Client: What is the starting design, and how does it sit on its target?

The target is the bleomycin resistance protein from Actinomycetes: MAGRLANRPSITPIFPVHDMPAVRDFWTRAGLRVEEYSPEYAFVMFGDAEVLHLDLAPGLEPERNAAACYIHIADPREWHRRWKEQGLPVSDVVVEPWGMVEFSVRDPSGNLIRMGRND

The binder is a nanobody: QVQLQESGGGLVQAGGSLRLSCAASGSDFSIAYMGWYRQAPGKEREFVATITAIGITYYADSVKGRFTISRDNAKNTVYLQMNSLKPEDTAVYYCAVRYPPPNRYSPLLKYWGQGTQVTVSS

Consultant: All structures here are computed, and each change in binding is a prediction rather than a measurement. Numbering runs sequentially along each chain.

The binder's CDR3 lies against the target's strands, with the backbone of residues 106 to 108 hydrogen-bonded to target Tyr37. Binder Arg98, Arg104 and Lys110 pair with target Asp55, Glu35 and Glu40, respectively. CDR1 also reaches Asp55, while CDR2 and framework Phe47 meet the target loop around Ala57 and Pro58.

Client: What about Tyr58Leu with Arg104Lys?

Consultant: Binder Tyr58 rests on target Ala57. Besides its salt bridge, Arg104 lies against target Phe43, Met45 and Glu50, close to the like charge of target Arg33. The candidate gives a predicted loss. Both replacements keep these contacts, so the contact pattern doesn't explain it.

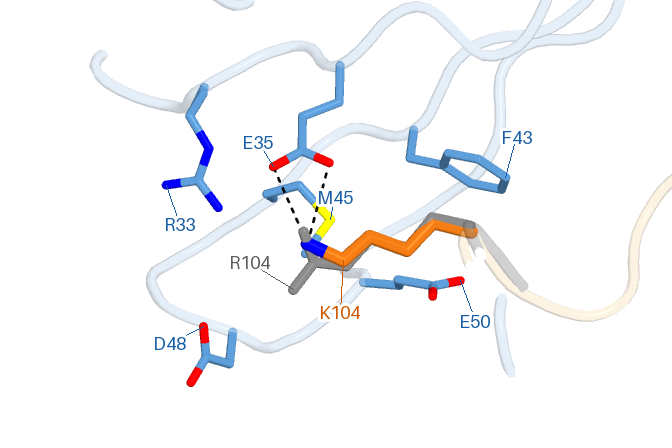
Arg104Lys near target Glu35, Phe43, Met45 and Glu50, with the old side chain gray, the new one orange and target residues blue. These views use one predicted model apiece and draw its polar contacts as dashes; some don't hold up in repeat predictions, and the text doesn't count them.

Client: And Pro101Arg with Leu108Ile?

Consultant: Binder Pro101 nestles against target Tyr37, Tyr41 and Phe43, and Leu108 leans on Tyr37. A large loss is predicted, with no reliable binding arrangement. A long, charged arginine may suit that aromatic patch poorly, though isoleucine could contribute.

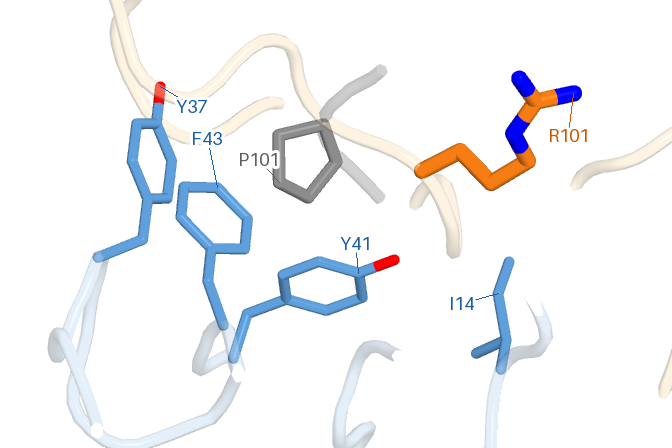
Pro101Arg beside target Ile14, Tyr37, Tyr41 and Phe43.

Client: How does Leu108Glu do alone?

Consultant: The leucine meets target Tyr37 through both packing and a backbone hydrogen bond. Predicted binding is essentially unchanged. Glutamate preserves both interactions despite approaching the negative target Glu40, so leucine itself seems dispensable. The parent sequence stays.

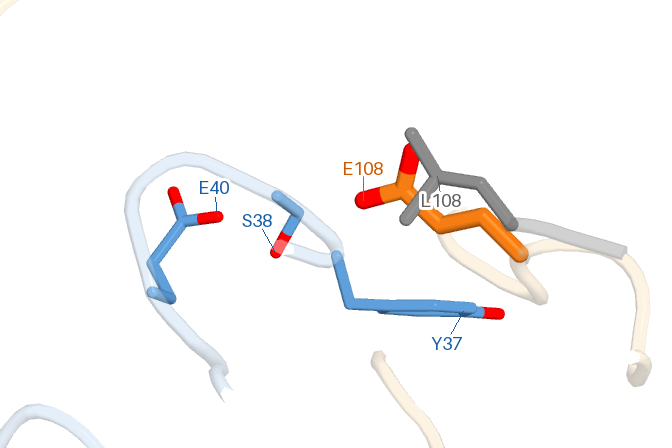
Leu108Glu beside target Tyr37, Ser38 and Glu40.

Client: What happens with Ser106Leu?

Consultant: Binder Ser106 hydrogen-bonds to target Tyr37 through its backbone. This substitution alone brings a large predicted loss and leaves the placement uncertain. A small polar side chain may help CDR3 hold the shape that bond needs.

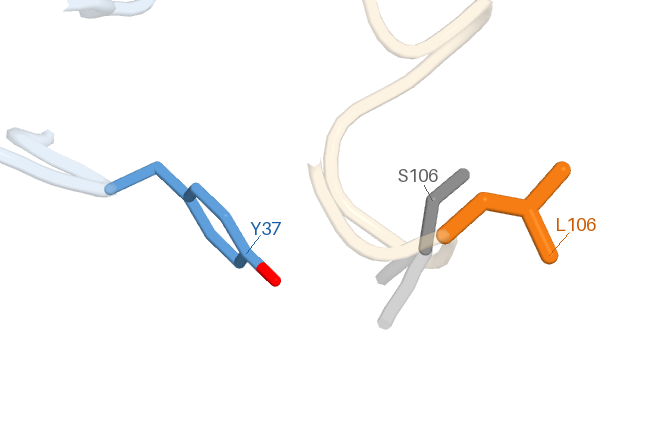
Ser106Leu next to target Tyr37.

Client: And Tyr33Val with Pro101Arg?

Consultant: Binder Tyr33 touches and hydrogen-bonds to target Asp55, while Pro101 occupies the aromatic patch. The predicted loss is large, and no dependable complex emerges. Valine's side chain cannot make that bond, and Pro101Arg is suspect again, but their effects are not separated.

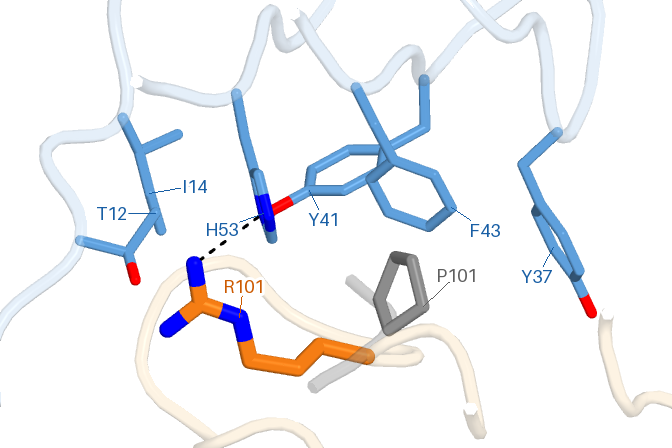
Pro101Arg among target Ile14, Tyr37, Tyr41, Phe43 and His53.

Client: What about Tyr59Gly, Asn103Leu and Leu108Tyr together?

Consultant: Binder Tyr59 only grazes target Gly59, and Asn103 brushes target Phe43, Glu50 and His53. Leu108 sits on Tyr37. They produce a large predicted loss, without a trustworthy placement. Even residues with little contact may support the binder's loop shapes.

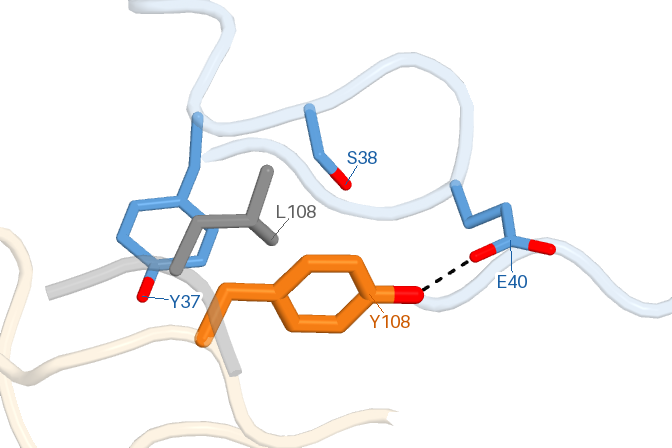
Leu108Tyr near target Tyr37, Ser38 and Glu40.

Client: And Tyr59Gln, Asn103Tyr and Pro107Leu?

Consultant: Binder Tyr59 and Asn103 make those same light contacts, and Pro107's backbone bonds to target Tyr37. Here too the prediction is a large loss with the docking unresolved. Removing proline could loosen CDR3, or tyrosine could crowd the interface.

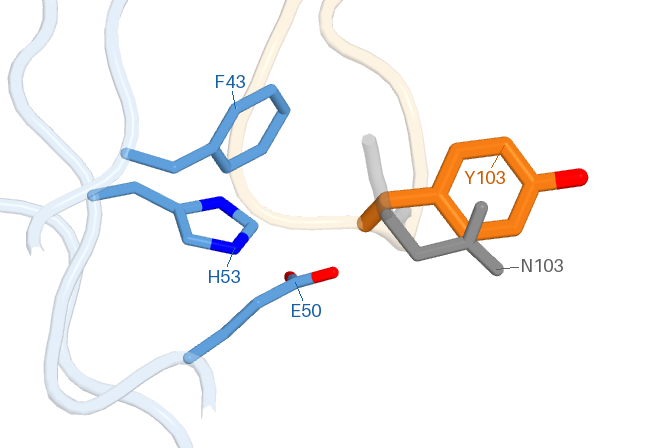
Asn103Tyr overlaid on the parent complex, near target Phe43, Glu50 and His53.

Client: What if Leu108Glu comes with Lys110Arg?

Consultant: Binder Leu108 contacts target Tyr37, and Lys110 pairs with target Glu40. The result is a predicted loss, although those interactions survive. Since Leu108Glu alone is neutral, arginine or the combination seems responsible, for reasons the contacts don't reveal.

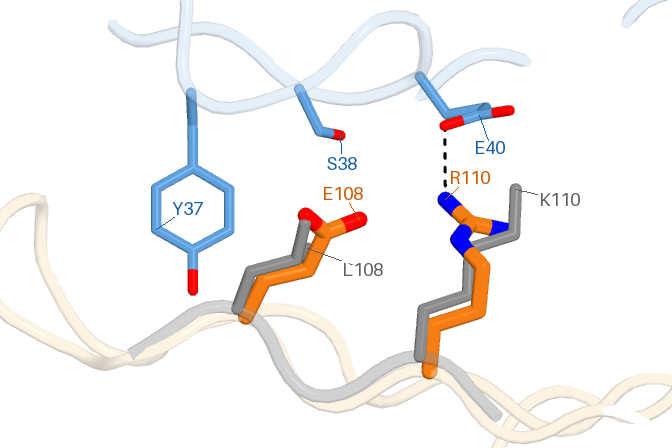
Leu108Glu and Lys110Arg beside target Tyr37, Ser38 and Glu40.

Client: How about Tyr59Asn with Arg104Phe?

Consultant: Binder Tyr59 skims target Gly59, while Arg104 pairs with Glu35 and lies across Phe43 and Met45. A large predicted loss follows, with no credible arrangement. Phenylalanine cannot form the salt bridge, a plausible cost. However, every candidate changing Tyr59 so far also fares badly, always alongside other substitutions.

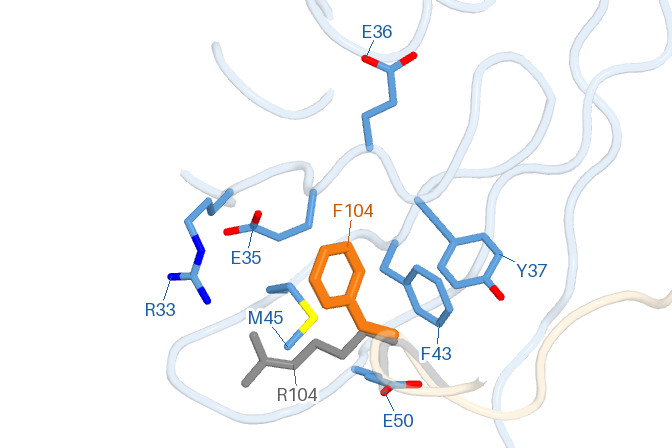
Arg104Phe near target Glu35, Phe43, Met45 and Glu50.

Client: And Tyr58His with Leu109Lys?

Consultant: Binder Tyr58 sits on target Ala57, and Leu109 hardly reaches Tyr37. This is a large predicted gain, and the candidate becomes the parent sequence.

His58 now meets target Pro58 and Gly59. Binder Thr52 picks up Ala57, binder Ile56 gains Gly59 and Leu60, and Phe47 leaves Pro58. Lys109 remains peripheral. CDR2 settling more fully onto the target loop may explain the gain, although neither substitution is isolated.

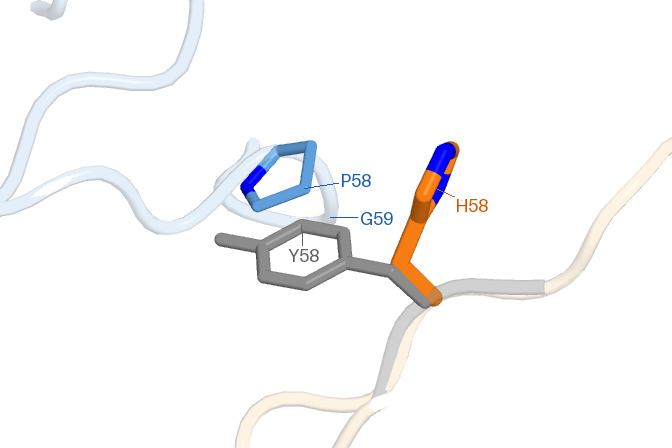
Tyr58His beside target Pro58 and Gly59, with the old binder overlaid on the new complex.

Client: What about Pro102Gly, Asn103Ser and Leu108Lys?

Consultant: Binder Pro102 and Asn103 lightly touch a surface including target Glu50 and His53, and Leu108 contacts Tyr37. The predictions show a large loss and no settled placement. Trading proline for glycine may make CDR3 too flexible, but any of these could contribute.

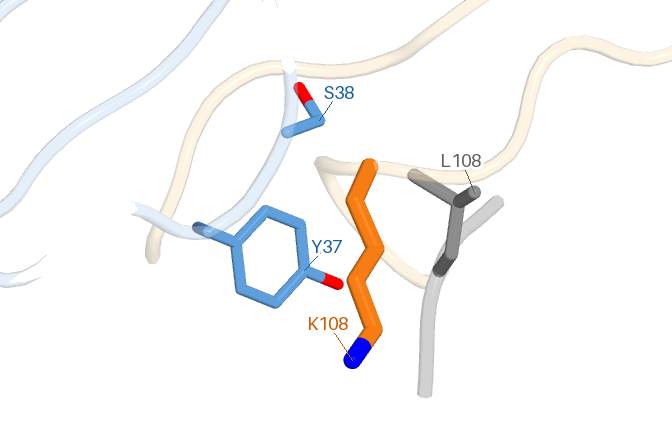
Leu108Lys overlaid on the parent complex, near target Tyr37 and Ser38.

Client: And His58Trp alone?

Consultant: Binder His58 lies against target Pro58 and Gly59. The substitution causes a large predicted loss. Tryptophan contacts Ala57 and Leu60 instead. Binder Phe47 regains Pro58, and Arg104 pairs with target Asp48 but nears target Arg33. Meanwhile binder Tyr33, Thr52 and Ile56 lose packing on Asp55, Ala57 and Gly59, respectively. In this parent sequence, the larger ring seems to shift the binder unfavorably.

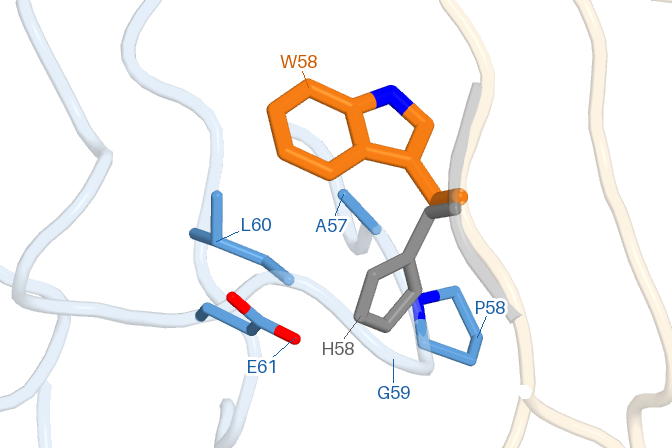
His58Trp beside target Ala57, Pro58, Gly59 and Leu60, with the old binder overlaid on the new complex.

Client: What does Tyr33Arg do?

Consultant: Binder Tyr33 rests against target Asp55 and hydrogen-bonds to it. The candidate earns a predicted gain and is carried forward.

Arginine forms a salt bridge with Asp55, touches Glu40 and bonds to the backbone of target Leu56, taking over the latter contacts from binder Arg98. Binder Ile56 also gains Ala57. A long, positive side chain probably suits this acidic spot.

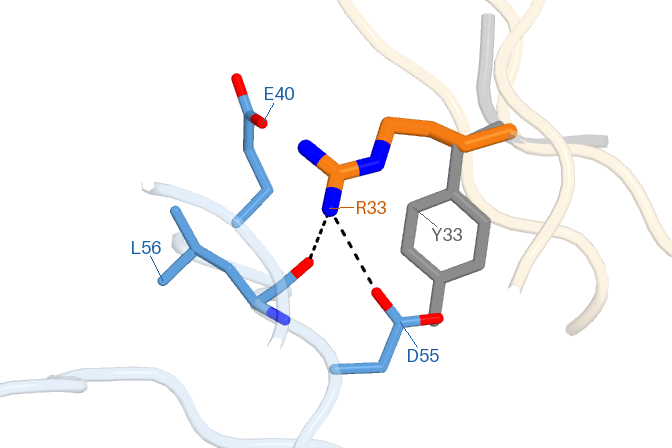
Tyr33Arg among target Glu40, Asp55 and Leu56.

Client: And His58Trp, Pro100Gln and Leu108Glu together?

Consultant: Binder His58 now touches target Pro58, Pro100 touches Tyr41, and Leu108 touches Tyr37. Together they yield a predicted gain, making this the parent sequence.

Trp58 spans target Ala57, Pro58 and Gly59, while binder Thr52 and Ile56 leave Ala57 and binder Arg33 loses its packing on Glu40. Gln100 keeps Tyr41, reaches Ile14 and hydrogen-bonds to Asp55. Glu108 retains the Tyr37 contacts. Glutamine's added reach is a plausible contributor, though it is not isolated. Given its earlier loss, tryptophan's value may depend on the surrounding residues.

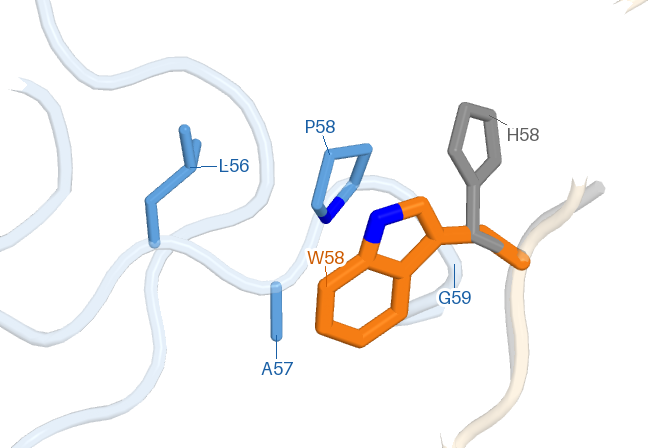
His58Trp beside target Leu56, Ala57, Pro58 and Gly59.

Client: What about Arg33Tyr with Gln100Trp?

Consultant: Binder Arg33 pairs with target Glu40 and Asp55 and bonds to Leu56's backbone. Gln100 contacts Ile14, Tyr41 and Asp55. The outcome is a large predicted loss, with no convincing complex. Tyrosine gives up the salt bridges, and tryptophan may be too bulky here.

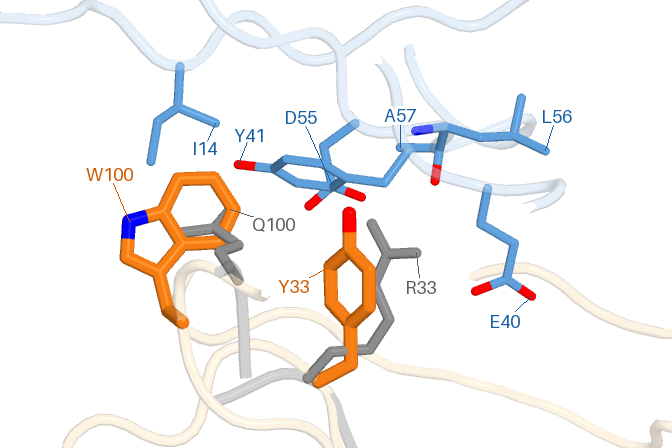
Arg33Tyr and Gln100Trp overlaid on the parent complex, near target Ile14, Glu40, Tyr41, Asp55 and Leu56.

Client: Which design comes out best overall?

Consultant: The one carrying Tyr33Arg, Tyr58Trp, Pro100Gln, Leu108Glu and Leu109Lys. It shows a large predicted gain over the start, with a confidently modelled interface.

Its sequence is: QVQLQESGGGLVQAGGSLRLSCAASGSDFSIARMGWYRQAPGKEREFVATITAIGITWYADSVKGRFTISRDNAKNTVYLQMNSLKPEDTAVYYCAVRYQPPNRYSPEKKYWGQGTQVTVSS

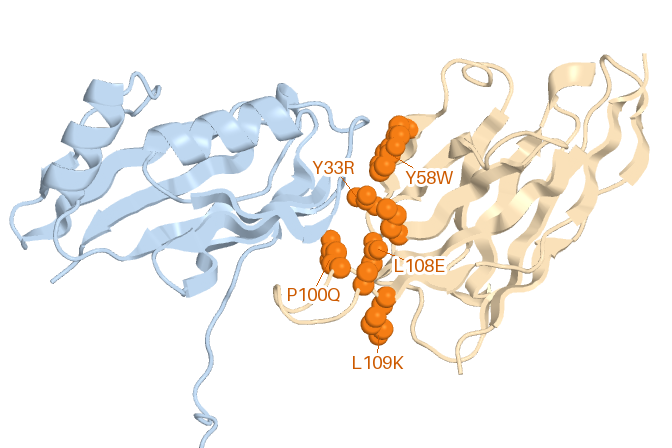
The final complex, with the target pale blue, the binder pale orange and side chains that differ from the start as orange spheres.

Client: So what does this target want from a binder?

Consultant: The predictions favor positive side chains facing its acids: binder Arg33 and Arg98 at Glu40 and Asp55, and Arg104 at Glu35 and Glu50. They favor a compact Pro101 against target Tyr37 and Tyr41, and accommodate a longer, polar Gln100 reaching Asp55. Binder Ile56 and a ring at position 58 cover the target loop from Ala57 to Leu60, with the preferred ring apparently depending on context.

They also favor preserving the backbone bonds from binder residues 106 to 108 to target Tyr37, where position 108 accepts leucine or glutamate. The clearest thing to avoid is leucine in place of Ser106. Replacing binder Tyr59, Asn103, Arg104, Lys110 or the prolines at 101, 102 and 107 also looks risky, though that evidence comes only from combined substitutions.